# A nanobody against a DUF4326 protein

A lone tryptophan sits among the arginine-rich loops of this site on a DUF4326 domain-containing protein from Pseudomonadota. The binder is a nanobody, numbered sequentially rather than by an antibody scheme. All structures and changes in binding here come from a computational model, not from measurement.

Target sequence: MNEPTTPFRVQLRRTKGWRMPPNTVKVDRSTRWGNPHPLDAYPREWPVDERRQRAQADFRADLEAGRLDFTAADVRRELWGKNLACWCPLPKPGESDDCHAAVLLEIAGSAGSDLAPQAQKRPDSQDRTTDQ

Starting nanobody: QVKLQQSGGGLVQPGGSLRLSCAASESISGGYAMGWYRQAPGNQRELVATIDSDDIIDYADSVKGRFTISRDNAKNTVYLQMNNLEPGDTAVYYCNLEIYEGRGRSKEYWGQGTQVTVSS

The predicted pose of the binder on its target:
């Protein structure tokens, strides 16, 4: 039962009775983690799913280019191990998630630095600081 | 300061239809969510429908399939088409606008309210 938990994407709802799952962080536009690219910035004649895919791609490009108020290191440090919630619909089975939260999940789960608090499958080199 | 002007509403027989409108006093750049809440006497205000600047729509379960929300960006207006109305839909309907300002901040605006009464 000690299987590693893989963080997942949560869809926020405003409906009565809906509650945020535990260990979940909001990453919508009301937070620092939001995607600054509204779909209205893209041609209205494009299908909605195409506009979402372009907004996600632009978000990734901004993160990679250092154009956001946070960096990939911030994402790994603060969002590691957390489920991420946004208003976007969840993908249908077999489809990729077009929400920027999927980019954040990918970055937060990457083993790109010794700053990651847990090794995902390689249990070495973590918080081996003996003190302080 | 954004103002919301509601129109529509009134008295209708069960099975009837109404269309509500809500116009914002200025265009909104950036992220926002806009929609309708309703409040019957003695009850808390509850969600009916929202649509956001990314065209993400959410409906209360009780209105799914009967109500349709849409927006017209050129007019800064959202519409709620209400079909197959039931006495349980009787309430004051309030337009709501939430504008995201970034860094965890938002501003929220409410319309004046529009009575919808479904009665034979």

In the starting CDR2, Asp54 pairs with target Arg29, Asp58 pairs with target Arg13, and Ile56 rests against target Trp87, Cys88 and Pro89. CDR3 reaches target Arg14 and Ser30, while the framework meets target Arg14, Thr15 and Asp40.

## Around target Arg13 and Arg14

The first variant, Y59S in CDR2, is predicted to be helpful and becomes the template, the design on which further edits are made. Both side chains only graze target Arg13 and Thr15, so local contacts do not explain the gain. Farther off, binder Arg103 trades its salt bridge with target Asp69 for a backbone hydrogen bond to target Ser30.

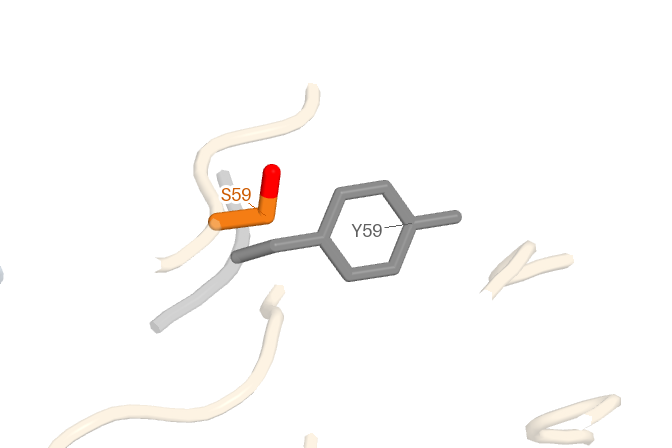
Y59S is shown with the old side chain gray and the new one orange; target residues, blue in close-ups, are too distant to appear here. These views use one predicted model apiece and draw its polar contacts as dashes; the description keeps to bonds found in a majority of the models.

With D55S in CDR2 and Y100F in CDR3, the modelled interface deteriorates, and both edits are dropped. Ser55 removes a negative charge near target Asp40 but finds no lasting partner. Phe100 lies against target Arg29 and Ser30 without the tyrosine's hydrogen bond to target Arg14. The missing hydroxyl may matter, though either edit could be responsible.

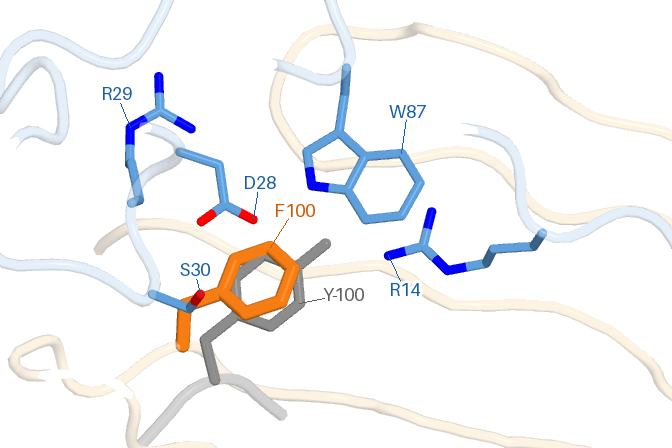
Y100F is shown among target Arg14, Arg29, Ser30 and Trp87.

A33V in CDR1 is predicted to be harmful to this template and is not kept. Valine, like alanine, only brushes target Arg14, but binder Glu98 and Tyr100 lose their polar bonds to that arginine. Contacts gained elsewhere, including the restored salt bridge to target Asp69, apparently do not compensate.

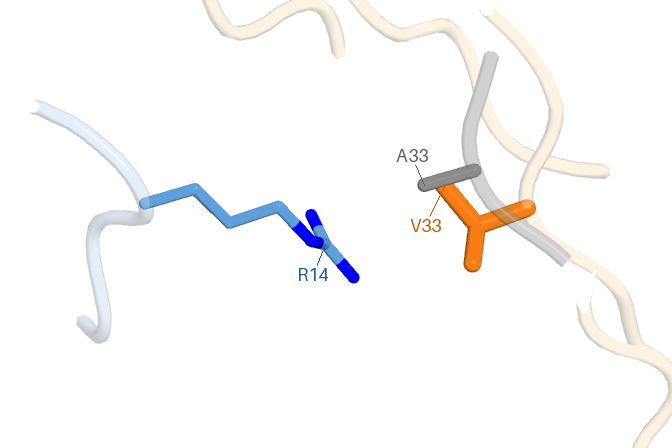
A33V is shown beside target Arg14.

Combining Y32F, D58E and R103G improves the modelled interface, giving a new template. Binder position 32 stays out of steady contact. The longer Glu58 gives up the salt bridge to target Arg13, keeps its hydrogen bond to the Arg14 backbone, and lies against both arginines. Gly103 retains the backbone bond to target Ser30, which needs no side chain. No single edit can be credited.

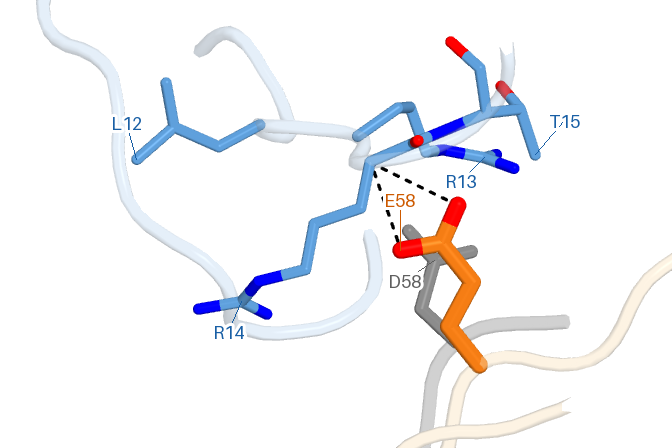
D58E is shown along target Leu12, Arg13, Arg14 and Thr15.

## CDR3 and the target's Ser30 loop

The variant carrying S53Q, Y100W and G103A is far less likely to bind, by the model, and is discarded. In the template, Ser53 skims target Asp40, Tyr100 hydrogen-bonds to target Arg14 and Trp87, and Gly103 bonds to target Ser30. A bulky indole might not fit the tyrosine's place, but the variant cannot be positioned reliably, so this is conjecture.

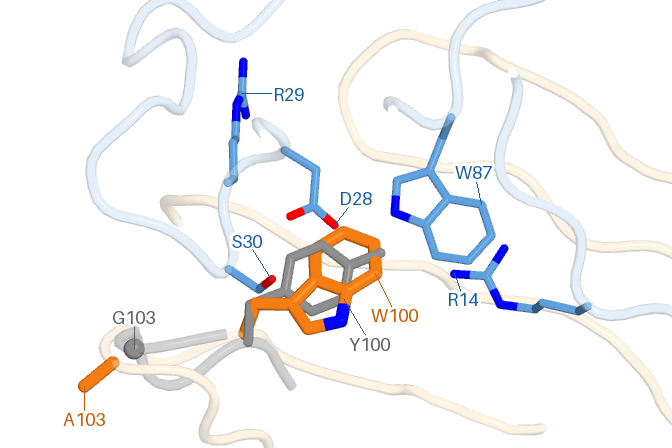
Y100W and G103A are shown with target Arg14, Arg29, Ser30 and Trp87.

Together, T50V, G102S and G104P are predicted to be severely damaging, so the template stands. Val50 gains packing against target Arg14, but the backbone bonds from binder positions 102, 103 and 104 to target Ser30 vanish, as do contacts with target Trp87. Glycine permits unusual backbone angles, whereas proline is rigid and lacks an amide hydrogen, so the loop may no longer follow the target.

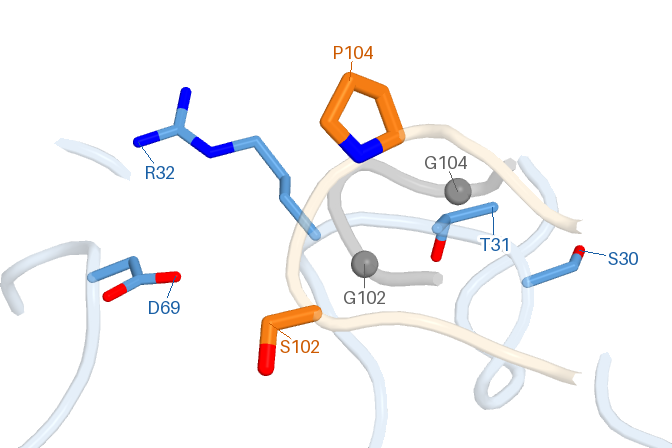
G104P and G102S are shown near target Ser30, Thr31, Arg32 and Asp69, with the old binder laid onto the new pose.

With I56P, Y100D and R105Y, the modelled interface deteriorates sharply, and none is retained. The template's Ile56 packs against target Trp87 and Cys88, its Tyr100 covers target Arg29 and Ser30, and its Arg105 is peripheral. Replacing two packing side chains is a plausible cost, although the model gives no dependable arrangement to inspect.

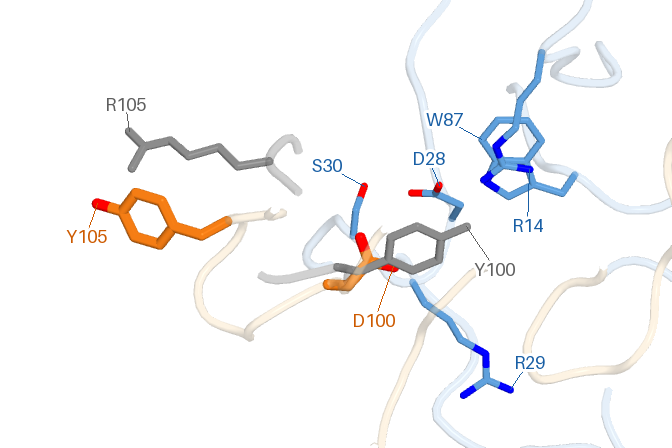
Y100D and R105Y are laid onto the template's pose, near target Arg14, Arg29, Ser30 and Trp87.

## The CDR2 acids and the CDR3 glycines

D55E alone is predicted to be harmless but no advance, leaving the template unchanged. Where aspartate sits near the like-charged target Asp40, the longer glutamate forms salt bridges with target Arg44 and Arg51. Binder Arg71 meanwhile loses its bridge to Asp40, which may cancel the benefit.

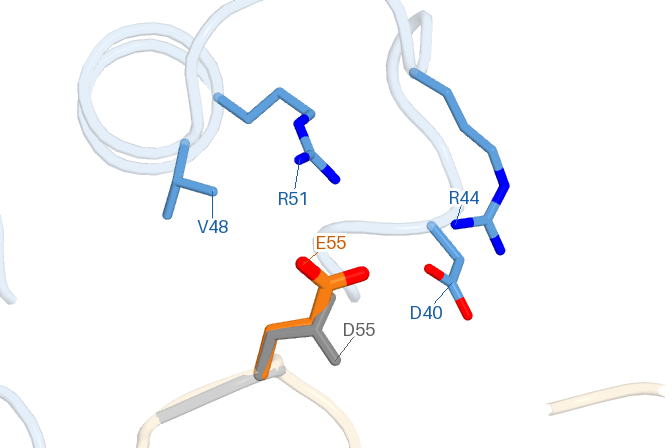
D55E is shown with target Asp40, Arg44, Val48 and Arg51.

The combination of G102P, G103L and G104I is predicted to be very harmful and is set aside. Leu103 finds packing against target Arg32, and CDR2 adds contacts, but the glycines' backbone bonds to target Ser30 disappear. Hydrophobic bulk seems a poor substitute for a close backbone approach.

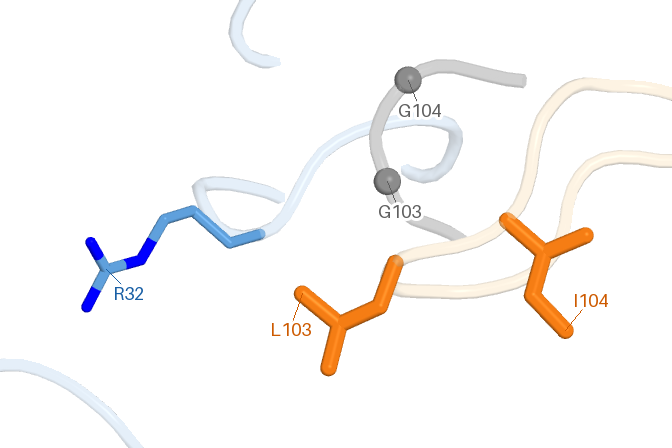
G103L and G104I are shown by target Arg32, with the old binder laid onto the new pose.

I56Y with E58Q is predicted to be tolerated, without displacing the template. Tyr56 leaves target Trp87, keeps Cys88 and adds Arg52 and Pro89, while binder Tyr100 takes up packing against the tryptophan. Neutral Gln58 still bonds to the backbone of target Arg14 and adds that of Leu12. Gains and losses appear to balance.

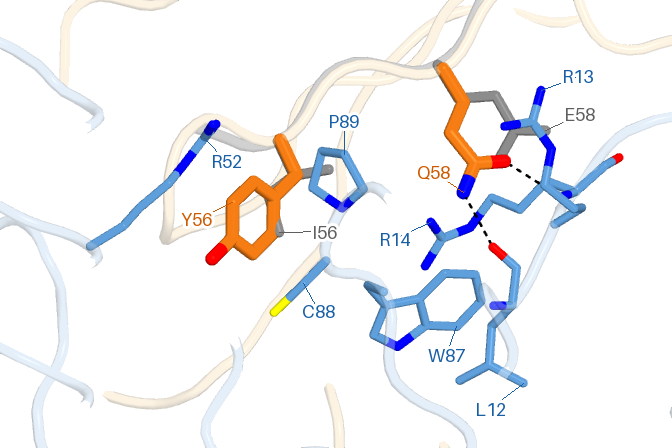
E58Q and I56Y are shown with target Leu12, Arg13, Arg14, Arg52, Trp87, Cys88 and Pro89.

A33Q, D54R and R105Y make a variant that is much less likely to bind, by the model, and it is dropped. No trustworthy placement emerges. The template's Ala33 and Arg105 hardly meet the target, but its Asp54 pairs with target Arg29 and bonds to the backbone of target Leu39. Reversing that charge is the natural suspect, though it is not tested alone.

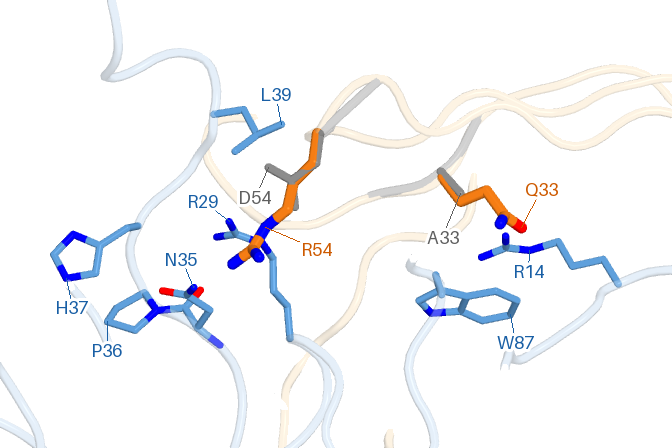
D54R and A33Q are laid onto the template's pose, near target Arg14, Arg29, His37, Leu39 and Trp87.

Pairing A33V with D55E is predicted to be advantageous, and this variant becomes the template. Val33 still only brushes target Arg14, while Glu55 bridges to target Arg51 despite remaining near Asp40. The nanobody shifts: its Ser53 gains backbone bonds to target Leu39 and Asp40, and its Ile56 reaches target Pro89. Binder Glu98 and Tyr100 lose their polar bonds to the target. Neither edit helps alone in its earlier setting, so the gain may depend on the shifted fit.

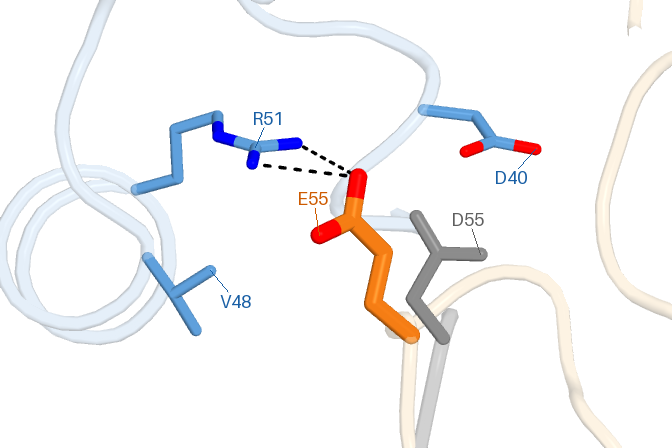
D55E is shown beside target Asp40, Val48 and Arg51.

## The CDR3 tip

With F32L and G104I, the modelled interface deteriorates greatly, and the template is kept. Its Phe32 only grazes target Asp40, and its Gly104 lightly borders target Arg29 through Arg32. The variant has no reliable docking, and such faint contacts explain little. Isoleucine may restrict a loop shape that glycine allows.

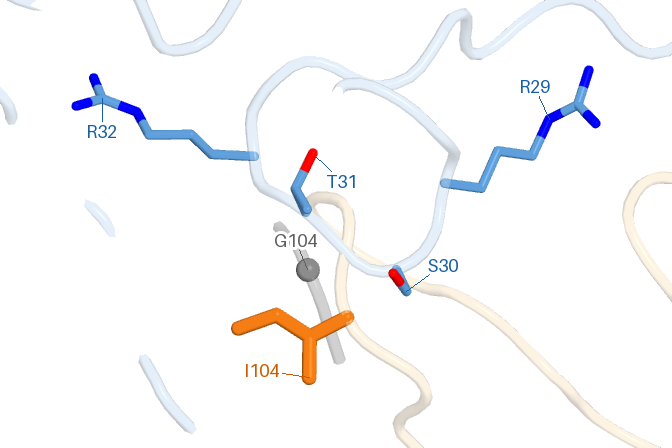
G104I is laid onto the template's pose beside target Arg29, Ser30, Thr31 and Arg32.

E101S plus R105G is predicted to be harmless, with no gain to carry forward. Neither original residue holds the target steadily, which may explain the tolerance. Ser101 remains free, and Gly105 adds a backbone bond to target Ser30, while binder Glu58 loses its bond to target Thr15.

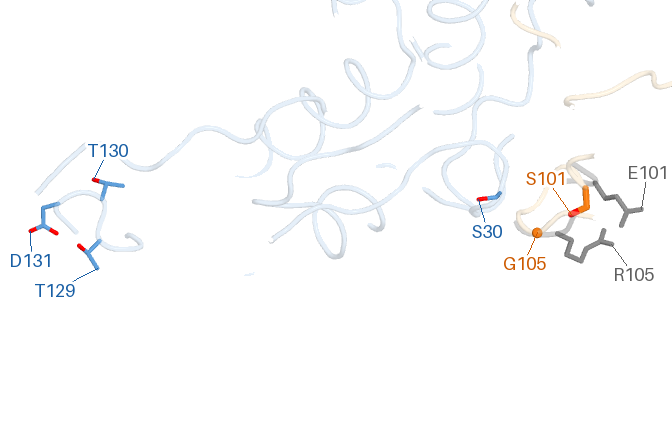
R105G and E101S are shown with target Ser30, Thr129, Thr130 and Asp131.

## Around target Trp87

E58Q with Y100F is predicted to be strongly damaging and is not adopted. The template's Glu58 now has a salt bridge to target Arg14 and a bond to the backbone of target Thr15. Gln58 loses both, despite reaching target Leu12 and Trp87, while Phe100 preserves the tyrosine's packing. The charge may matter more in this fit than when glutamine was tolerated, but Y100F cannot be cleared.

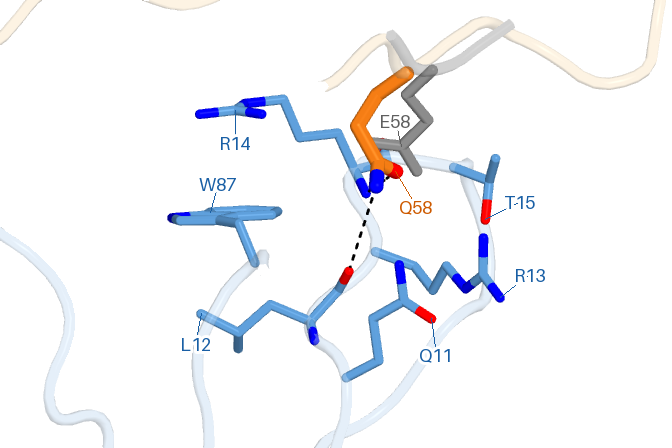
E58Q is shown with target Leu12, Arg13, Arg14, Thr15 and Trp87.

I56F leaves the nanobody far less likely to bind, by the model, so isoleucine stays. Ile56 contacts target Trp87, Cys88 and Pro89, whereas phenylalanine keeps only Pro89. The flat ring seems to fit this patch poorly. Tyrosine's earlier tolerance may reflect its wider contacts, its partner edit or the different template.

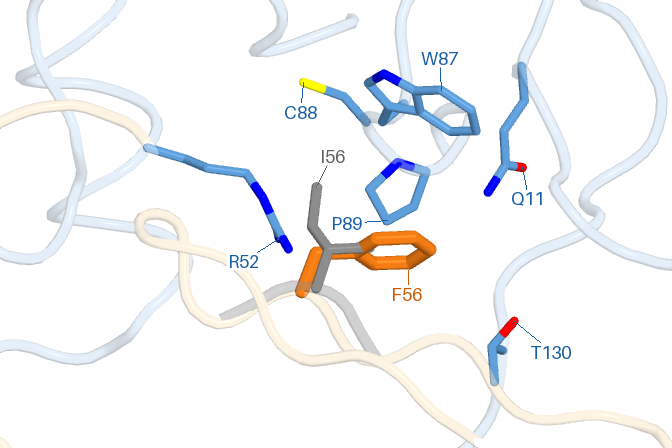
I56F is shown near target Arg52, Trp87, Cys88 and Pro89.

## The whole interface

The best design carries Y32F, A33V, D55E, D58E, Y59S and R103G. It is predicted to be far better than the start, with a confidently modelled interface.

Final nanobody: QVKLQQSGGGLVQPGGSLRLSCAASESISGGFVMGWYRQAPGNQRELVATIDSDEIIESADSVKGRFTISRDNAKNTVYLQMNNLEPGDTAVYYCNLEIYEGGGRSKEYWGQGTQVTVSS

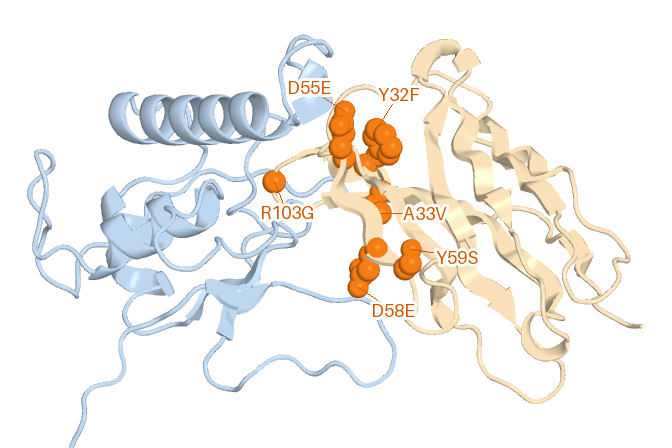
The final complex has the target in pale blue and the binder in pale orange, with side chains that differ from the start as orange spheres.

The predictions favor an acidic CDR2 facing the target's arginines: binder Asp54 at Arg29, Glu58 at Arg14, and Glu55, accompanied by Val33, at Arg51. Among these acids, the branched aliphatic Ile56 suits the target's Trp87 patch. Binder Leu47, Arg71 and the Ser53 backbone add support, and Tyr100 covers target Arg29 and Ser30.

The clearest thing to avoid is phenylalanine at binder position 56. Combined edits also argue, less directly, against a positive charge at 54, replacing Tyr100, or putting rigid or bulky residues in place of the CDR3 glycines, especially Gly104.